An antibody against the KTSC domain-containing protein from the Rhizobium/Agrobacterium group faced a chemically mixed site: a loop in which long charged side chains alternate with leucine and proline, next to strands bearing acidic and aromatic groups. The problem was to cover the nonpolar patches while leaving the charges and backbone with either partners or access to water. All structures and binding effects described here were predicted by computation, not measured.

Target sequence: MVASDAGENRRLELKPLKSTLIEAIAYDRDSRRLTVYFMDGHVGQFLHVPEGVVLGLELAASPGSFYVSEIRDKYERA

Starting antibody Fv: VH: EVQLVESGGGLVQPGGSLRLSCAASGFYFSRYGMNWVRQAPGKGLEWVSYISADGSTIYYADSVKGRFTISRDNAKNSLYLQMNSLRAEDTAVYYCARDLFPAWYYSGFSAFWYWGQGTLVTVSS VL: DIVMTQSPLSLPVTPGEPASISCRSSQSLLDSEGNNNLDWYLQKPGQSPQLLIYLASKRASGVPDRFSGSGSGTDFTLKISRVEAEDVGVYYCMQTLTPPTFGQGTRLEIK

Here is the predicted structure of the unmutated complex.
Amino acid sequence: MVASDAGENRRLELKPLKSTLIEAIAYDRDSRRLTVYFMDGHVGQFLHVPEGVVLGLELAASPGSFYVSEIRDKYERA
Amino acid sequence: EVQLVESGGGLVQPGGSLRLSCAASGFYFSRYGMNWVRQAPGKGLEWVSYISADGSTIYYADSVKGRFTISRDNAKNSLYLQMNSLRAEDTAVYYCARDLFPAWYYSGFSAFWYWGQGTLVTVSS
Amino acid sequence: DIVMTQSPLSLPVTPGEPASISCRSSQSLLDSEGNNNLDWYLQKPGQSPQLLIYLASKRASGVPDRFSGSGSGTDFTLKISRVEAEDVGVYYCMQTLTPPTFGQGTRLEIK
Repeated sequence: MVASDAGENRRLELKPLKSTLIEAIAYDRDSRRLTVYFMDGHVGQFLHVPEGVVLGLELAASPGSFYVSEIRDKYERA
Repeated sequence: EVQLVESGGGLVQPGGSLRLSCAASGFYFSRYGMNWVRQAPGKGLEWVSYISADGSTIYYADSVKGRFTISRDNAKNSLYLQMNSLRAEDTAVYYCARDLFPAWYYSGFSAFWYWGQGTLVTVSS
Repeated sequence: DIVMTQSPLSLPVTPGEPASISCRSSQSLLDSEGNNNLDWYLQKPGQSPQLLIYLASKRASGVPDRFSGSGSGTDFTLKISRVEAEDVGVYYCMQTLTPPTFGQGTRLEIK
């Protein structure tokens, strides 16, 4: 279980993105786990994702393109 | 692309009625709470009404209670505002706006992520 | 209703200079989960509002990092570190602890 024990932590953890592929992400800095919520309802979890990569996704002009090129096939799945 | 498109605005006399629509596309409409927000010409923003993703929870600003009815049709990806007993002070551009967080994640009030272009309602003799 | 009060109401700024907008609420916006239920919007001339900041300090996706939000409880600030011409418009704060209410707006203009 994530250490977040209140609904407030979930709102602070969820980052909605402006993307046709990705609805939102959540990142746990302590475990380095990235959760990706896709627009089609699919959920992906990625392990050992550096915080800098997650920041890159948040700042990208196209989060969907960034995900495909920098995340999808570069990190172990949970 | 997420799109919200309002329609149904126009000129109406005081005491009249008008129905606004908001057509949604590019996202799962049934997953999000929806809002109406208005802006009188040259004035600031005023929240008007909220309806939850499944339609079970509805709120109104005091200024419109008893006169306006919000509704949604999730099968048609559409949000509505039925406006009755219209007054001059209801003159405004009316926007529909989608909640930031999906209802499966958080169902309280949240910021408004996507906005339509607005539709003008003018209430004048 | 929670009353939201913005200052200043008019903010002329030289391009490249910082800008700061204050928003105060009649009640604390801090909830039991520790979130400050305060958002910031920009309405550029002739456009619909757009979200800049949510939960007092979180930058919405796609918003430049020259925008930042801070504050807690009843006092909140939006800062623009270096104003650009495209930043002109009216800035609104909005609370979401209860049914939403907006501040009256701050018009940012280039001098």

Residues are numbered sequentially along each chain, and antibody positions are marked heavy or light. In the starting model, heavy CDR-H3 lay against target R10, R11, L14, P16, K18 and Y37, while CDR-H1 reached target E23 and D40. Light CDR-L1 gathered around target R11, and CDR-L2 followed target K15 to K18. Each mutant was made from, and compared with, the best design so far, called the template.

## Mutant 1: heavy F101G

Heavy F101G, in CDR-H3, was predicted to impair binding severely. The phenylalanine had rested against target R11, L14 and P16, and the mutant could not be placed reliably on the target. Glycine removes the ring and loosens the backbone, so it probably cost both nonpolar contact and loop definition.

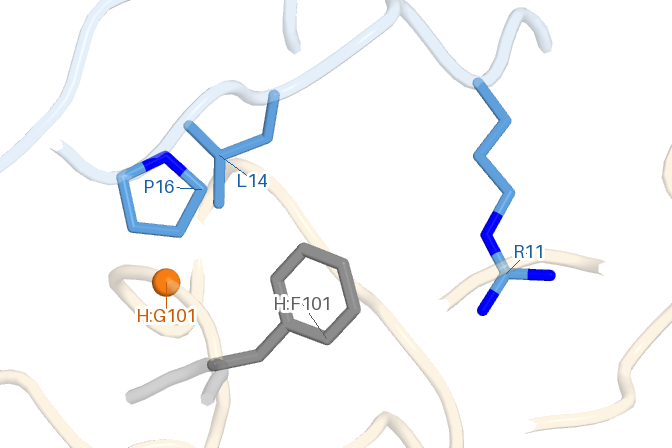
Heavy F101G beside target R11, L14 and P16, with the old side chain in gray, the new one in orange and target residues in blue. Here and below, any dashes link polar atoms that lie close in one sampled model; the description keeps to bonds found in a majority of the models.

## Mutant 2: heavy Y106D

With heavy Y106D, also in CDR-H3, the antibody was predicted to bind much worse. The tyrosine had lain against target R11. Aspartate could in principle pair with that arginine, but no dependable pose emerged, suggesting that a short carboxylate could not replace the broad surface of the ring.

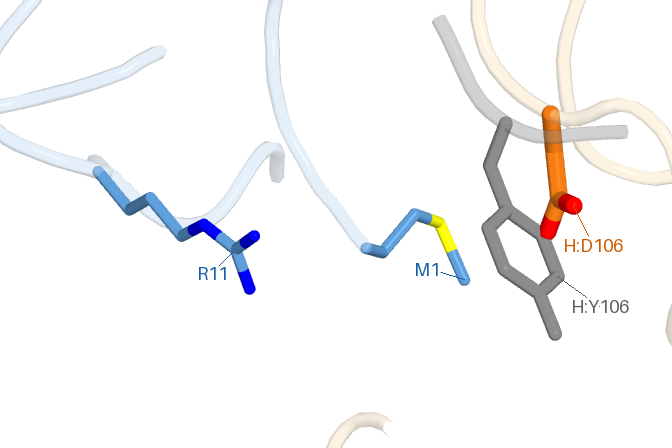
Heavy Y106D shown with target M1 and R11.

## Mutant 3: light D31E and S61T

Light D31E in CDR-L1 and light S61T in CDR-L2 were together predicted to impair binding. The aspartate had formed a salt bridge with target R11, while the serine had touched target L17 and hydrogen-bonded to the backbone of target K18. The mutant's pose was uncertain. Each change adds a carbon that could disturb a close polar contact, but their effects were not separated.

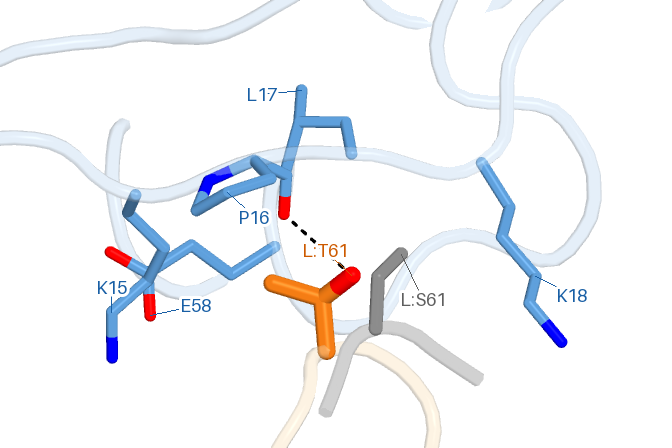
Light S61T with target K15, P16, L17, K18 and E58.

## Mutant 4: light N37R

Light N37R, in CDR-L1, was predicted to improve binding greatly, and this mutant became the template. The asparagine had hydrogen-bonded to target R11, whereas the arginine made no consistent target contact, and the antibody settled into a shifted pose. The gain may have come from that repositioning, since the new side chain's contacts did not explain it.

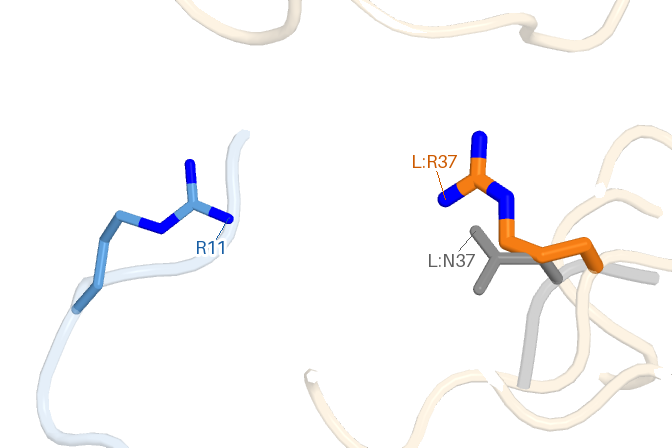
Light N37R in relation to target R11.

## Mutant 5: heavy P102I

The CDR-H3 change heavy P102I gave a mutant predicted to bind far worse. The proline had sat against target L14, and with isoleucine the complex had no well-defined arrangement. Both residues are nonpolar, so the loss more likely reflected isoleucine's branched shape or the removal of proline's restraint on the backbone.

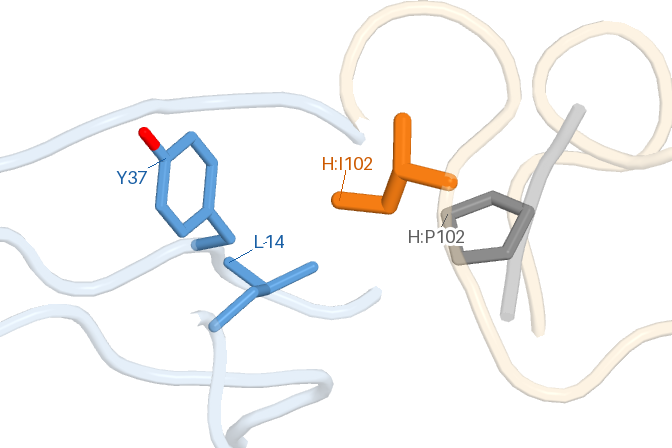
Heavy P102I near target L14 and Y37.

## Mutant 6: heavy L100A

Heavy L100A, in CDR-H3, was predicted to impair binding sharply. Leucine had pressed against the ring of target P16, which alanine only grazed. A single methyl group was apparently too short to cover this nonpolar patch.

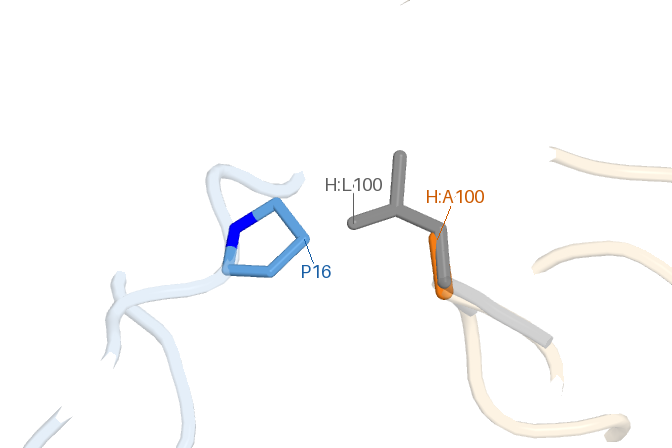
Heavy L100A opposite target P16.

## Mutant 7: heavy F101L and Y105L

A mutant combining heavy F101L and Y105L in CDR-H3 was predicted to bind much worse. Heavy L101 kept the contact with target P16 and added target L14. Heavy L105 touched target L14 and Y37 but lacked the tyrosine's hydrogen bond to the target L14 backbone.

The pose also shifted. Heavy P102 and W104 left target L14 and gained target E23 and G41, respectively. Heavy Y28 lost its hydrogen bond to the target D40 backbone, while heavy R31 formed one to the target M39 backbone. The new contacts evidently did not compensate, although neither change could be blamed alone.

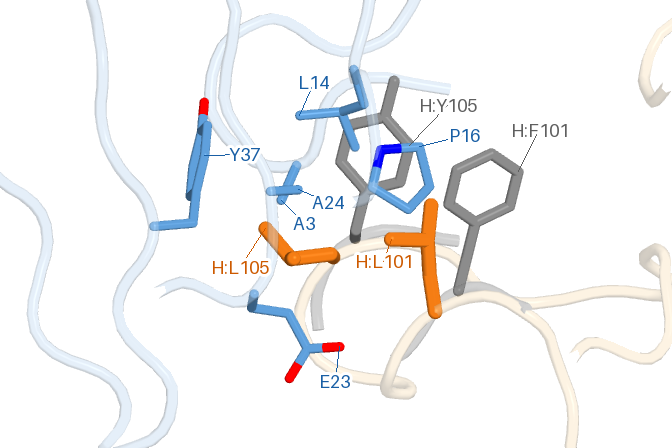
Heavy Y105L and F101L with target A3, L14, P16, E23, A24 and Y37, the old binder laid onto the new pose.

## Mutant 8: heavy Y32H

Heavy Y32H, in CDR-H1, was predicted to leave binding essentially unchanged, and the template was retained. The tyrosine had hydrogen-bonded to target E23, which the shorter histidine scarcely reached. However, heavy R98 gained a salt bridge to that glutamate, and heavy R31 bonded to the target G41 backbone as heavy Y28 lost its bond to the target D40 backbone. These exchanges may have roughly balanced.

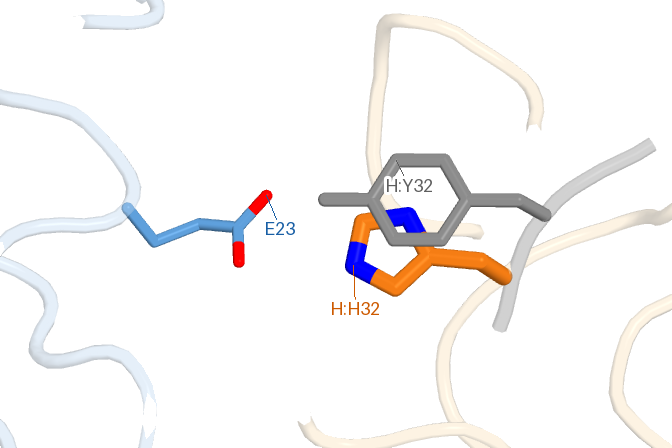
Heavy Y32H facing target E23.

## Mutant 9: heavy Y105H

Heavy Y105H, in CDR-H3, was predicted to impair binding severely. Histidine still lay against target L14 but did not reproduce the tyrosine's hydrogen bond to that residue's backbone. This suggested that touching the leucine was insufficient, and that the reach of the tyrosine hydroxyl mattered.

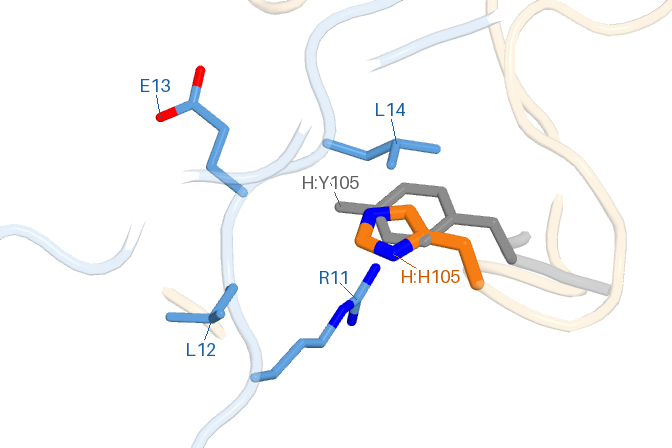
Heavy Y105H alongside target R11, L12, E13 and L14.

## Mutant 10: heavy Y28F and W113V

With heavy Y28F in CDR-H1 and heavy W113V in CDR-H3, the antibody was predicted to bind far worse. Phenylalanine lost the hydrogen bond to the target D40 backbone and contacted target M39 and D40 instead of D40 and G41. Valine only brushed target K18, against which tryptophan had rested. Heavy Y114 gained contact with that lysine, and light Y54 hydrogen-bonded to target K15. Losing the large ring was a plausible cause, but the changes were not tested separately.

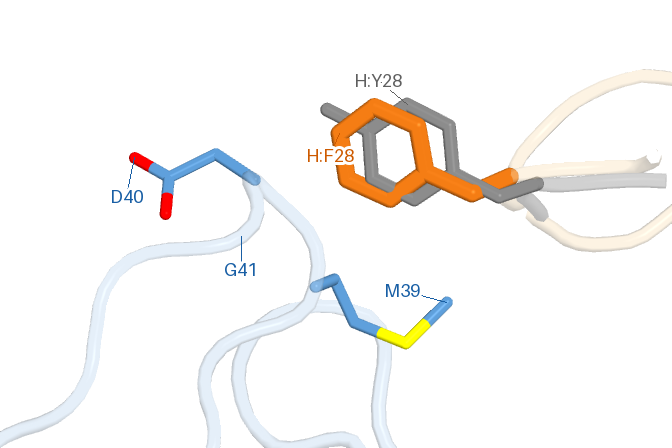
Heavy Y28F with target M39, D40 and G41.

## Mutant 11: heavy L100P and light Y54F

Heavy L100P in CDR-H3, paired with light Y54F in the framework, was predicted to impair binding greatly. The leucine had covered target P16, while the tyrosine had only skimmed target L14, K15 and P16. No reliable pose was obtained. Proline shortens the side chain and constrains the loop, which would fit the alanine result at this position, but the lost tyrosine hydroxyl may also have contributed.

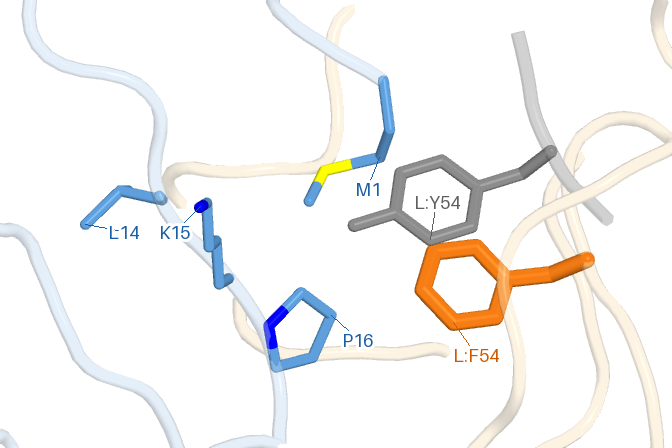
Light Y54F near target M1, L14, K15 and P16.

## Mutant 12: heavy Y28R

Heavy Y28R, in CDR-H1, was predicted to improve binding and joined light N37R in the template. Tyrosine had contacted target D40 and G41 and hydrogen-bonded to the D40 backbone, whereas arginine made only glancing contact with target M39, D40 and G41. The hydrogen bond was therefore dispensable. A positive charge near acidic target D40 and E23 may have helped, but direct contacts did not account for the gain.

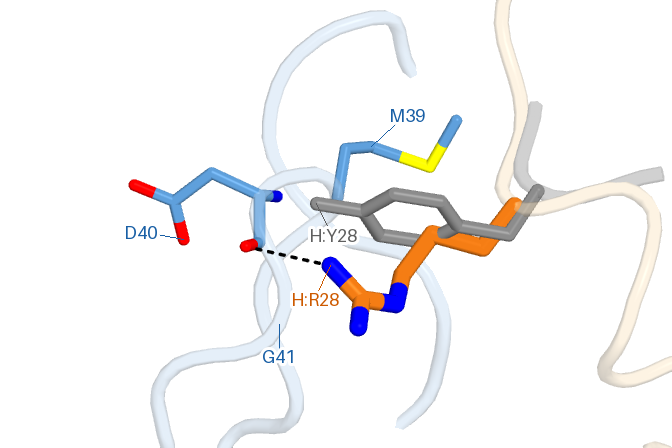
Heavy Y28R beside target M39, D40 and G41.

## Mutant 13: heavy W113I

The mutant carrying heavy W113I in CDR-H3 was predicted to bind worse. In this template, tryptophan spanned target P16, L17 and K18, while isoleucine reached only the lysine. Heavy R28 gained a hydrogen bond to the target M39 backbone, apparently without making up the difference. A branched aliphatic side chain seemed to cover this stretch less well than a flat ring.

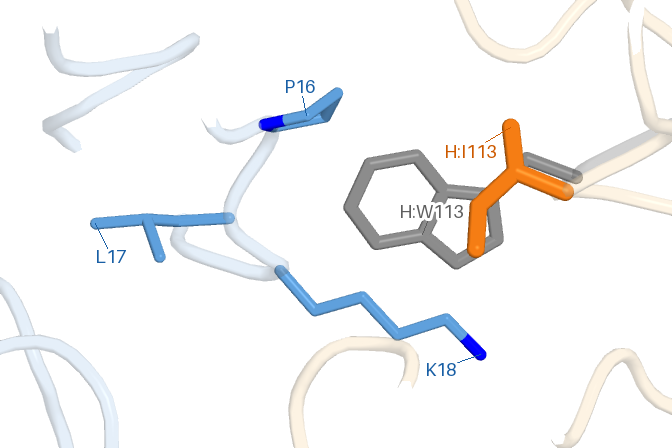
Heavy W113I against target P16, L17 and K18.

## Mutant 14: heavy Y32A

Heavy Y32A, in CDR-H1, was predicted to impair binding sharply. The hydrogen bond to target E23 disappeared, and alanine made no lasting target contact. Histidine had been tolerated in an earlier template despite also losing that bond, so the penalty may have reflected the missing ring or the lack of a replacement partner for the glutamate.

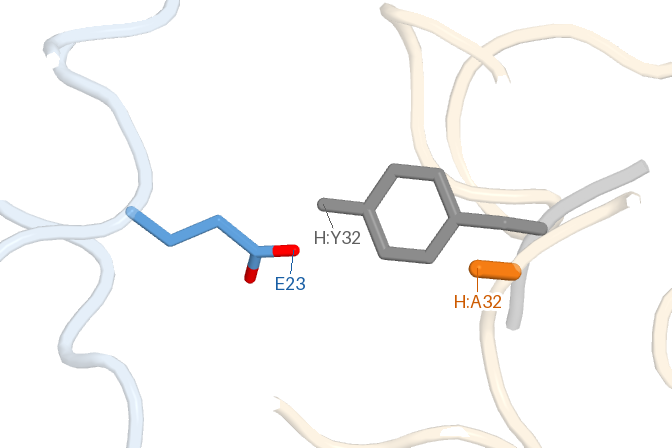
Heavy Y32A shown with target E23.

## Mutant 15: heavy R28S and light E33D

Heavy R28S in CDR-H1 and light E33D in CDR-L1 yielded a mutant predicted to bind worse. Serine lost the arginine's slight contacts with target M39, D40 and G41, and aspartate lost the glutamate's salt bridge to target R11. Neither shorter side chain engaged the target consistently. Reduced reach or the missing positive charge could have been responsible, and the two changes were not distinguished.

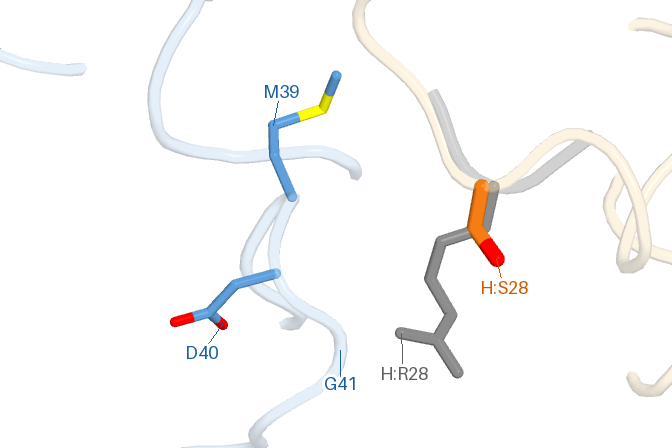
Heavy R28S near target M39, D40 and G41.

## Mutant 16: heavy Y105K

With heavy Y105K in CDR-H3, the antibody was predicted to bind much worse. The tyrosine had contacted target R11, E13 and L14, hydrogen-bonding to R11 through its own backbone and also to the backbone of L14. Lysine kept contact with target L14 but bonded instead to the backbone of target R10 and L12. Like leucine and histidine, it lacked the bond to target L14, suggesting a need for tyrosine's particular shape and hydroxyl placement.

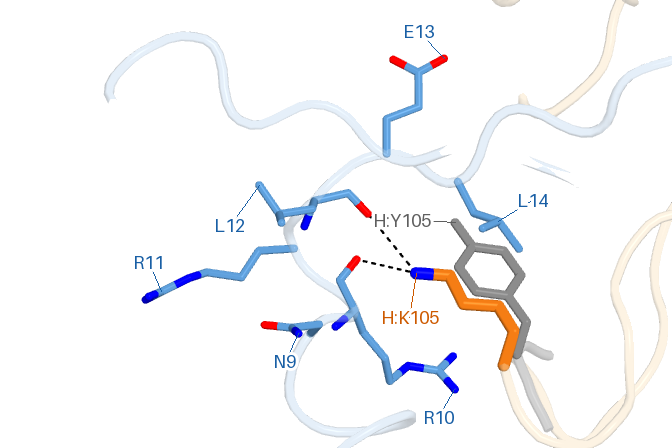
Heavy Y105K with target N9, R10, R11, L12, E13 and L14.

## Mutant 17: heavy F27Y and W113F

Heavy F27Y in CDR-H1 and heavy W113F in CDR-H3 were together predicted to improve binding, and both entered the template. Heavy residue 27 only grazed target M39 before and after. Phenylalanine at heavy 113 preserved the contacts with target P16, L17 and K18, consistent with a preference for an aromatic ring. These similar contacts did not explain the gain, and neither change could be credited alone.

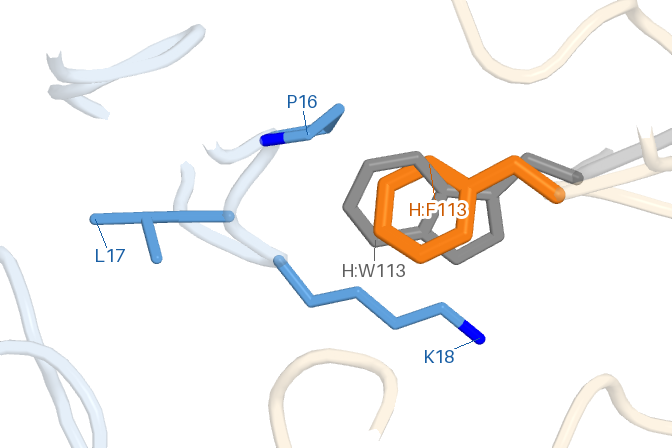
Heavy W113F against target P16, L17 and K18.

## The resulting design

Mutant 17 was the best design overall, carrying light N37R and heavy F27Y, Y28R and W113F. It was predicted to bind far better than the starting antibody, and its interface was modelled with confidence.

Final antibody Fv: VH: EVQLVESGGGLVQPGGSLRLSCAASGYRFSRYGMNWVRQAPGKGLEWVSYISADGSTIYYADSVKGRFTISRDNAKNSLYLQMNSLRAEDTAVYYCARDLFPAWYYSGFSAFFYWGQGTLVTVSS VL: DIVMTQSPLSLPVTPGEPASISCRSSQSLLDSEGNNRLDWYLQKPGQSPQLLIYLASKRASGVPDRFSGSGSGTDFTLKISRVEAEDVGVYYCMQTLTPPTFGQGTRLEIK

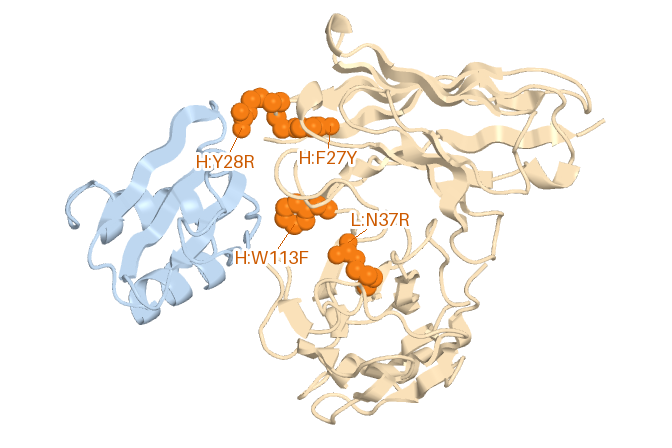
The whole final complex, with the target in pale blue, the binder in pale orange and side chains that differ from the start as orange spheres.

## What the target favored

The predictions favored nonpolar coverage of target L14 and P16 by CDR-H3, with leucine at heavy 100, phenylalanine at heavy 101 and proline at heavy 102, while heavy W104 bridged target L14 and Y37. Heavy 105 was best as tyrosine, which combined ring contact with a hydrogen bond to the target L14 backbone. An aromatic ring suited heavy 113, across target P16 to K18.

Polar partners surrounded this core in the final model. Target E23 received a hydrogen bond from heavy Y32 and a salt bridge from heavy R28. Light E33 paired with target R11, and light K58 with target E13, while light R59 and S61 formed backbone hydrogen bonds with target K15 and K18. Arginine was favored at light 37, apparently through an indirect effect.

The predictions argued against stripping heavy 32, 100 or 101 down to alanine or glycine, replacing heavy P102 or Y105, putting aspartate at heavy 106, or using a branched aliphatic residue at heavy 113. Overall, they favored keeping the shape of the CDR-H3 core and placing long, complementary charged side chains around its edge.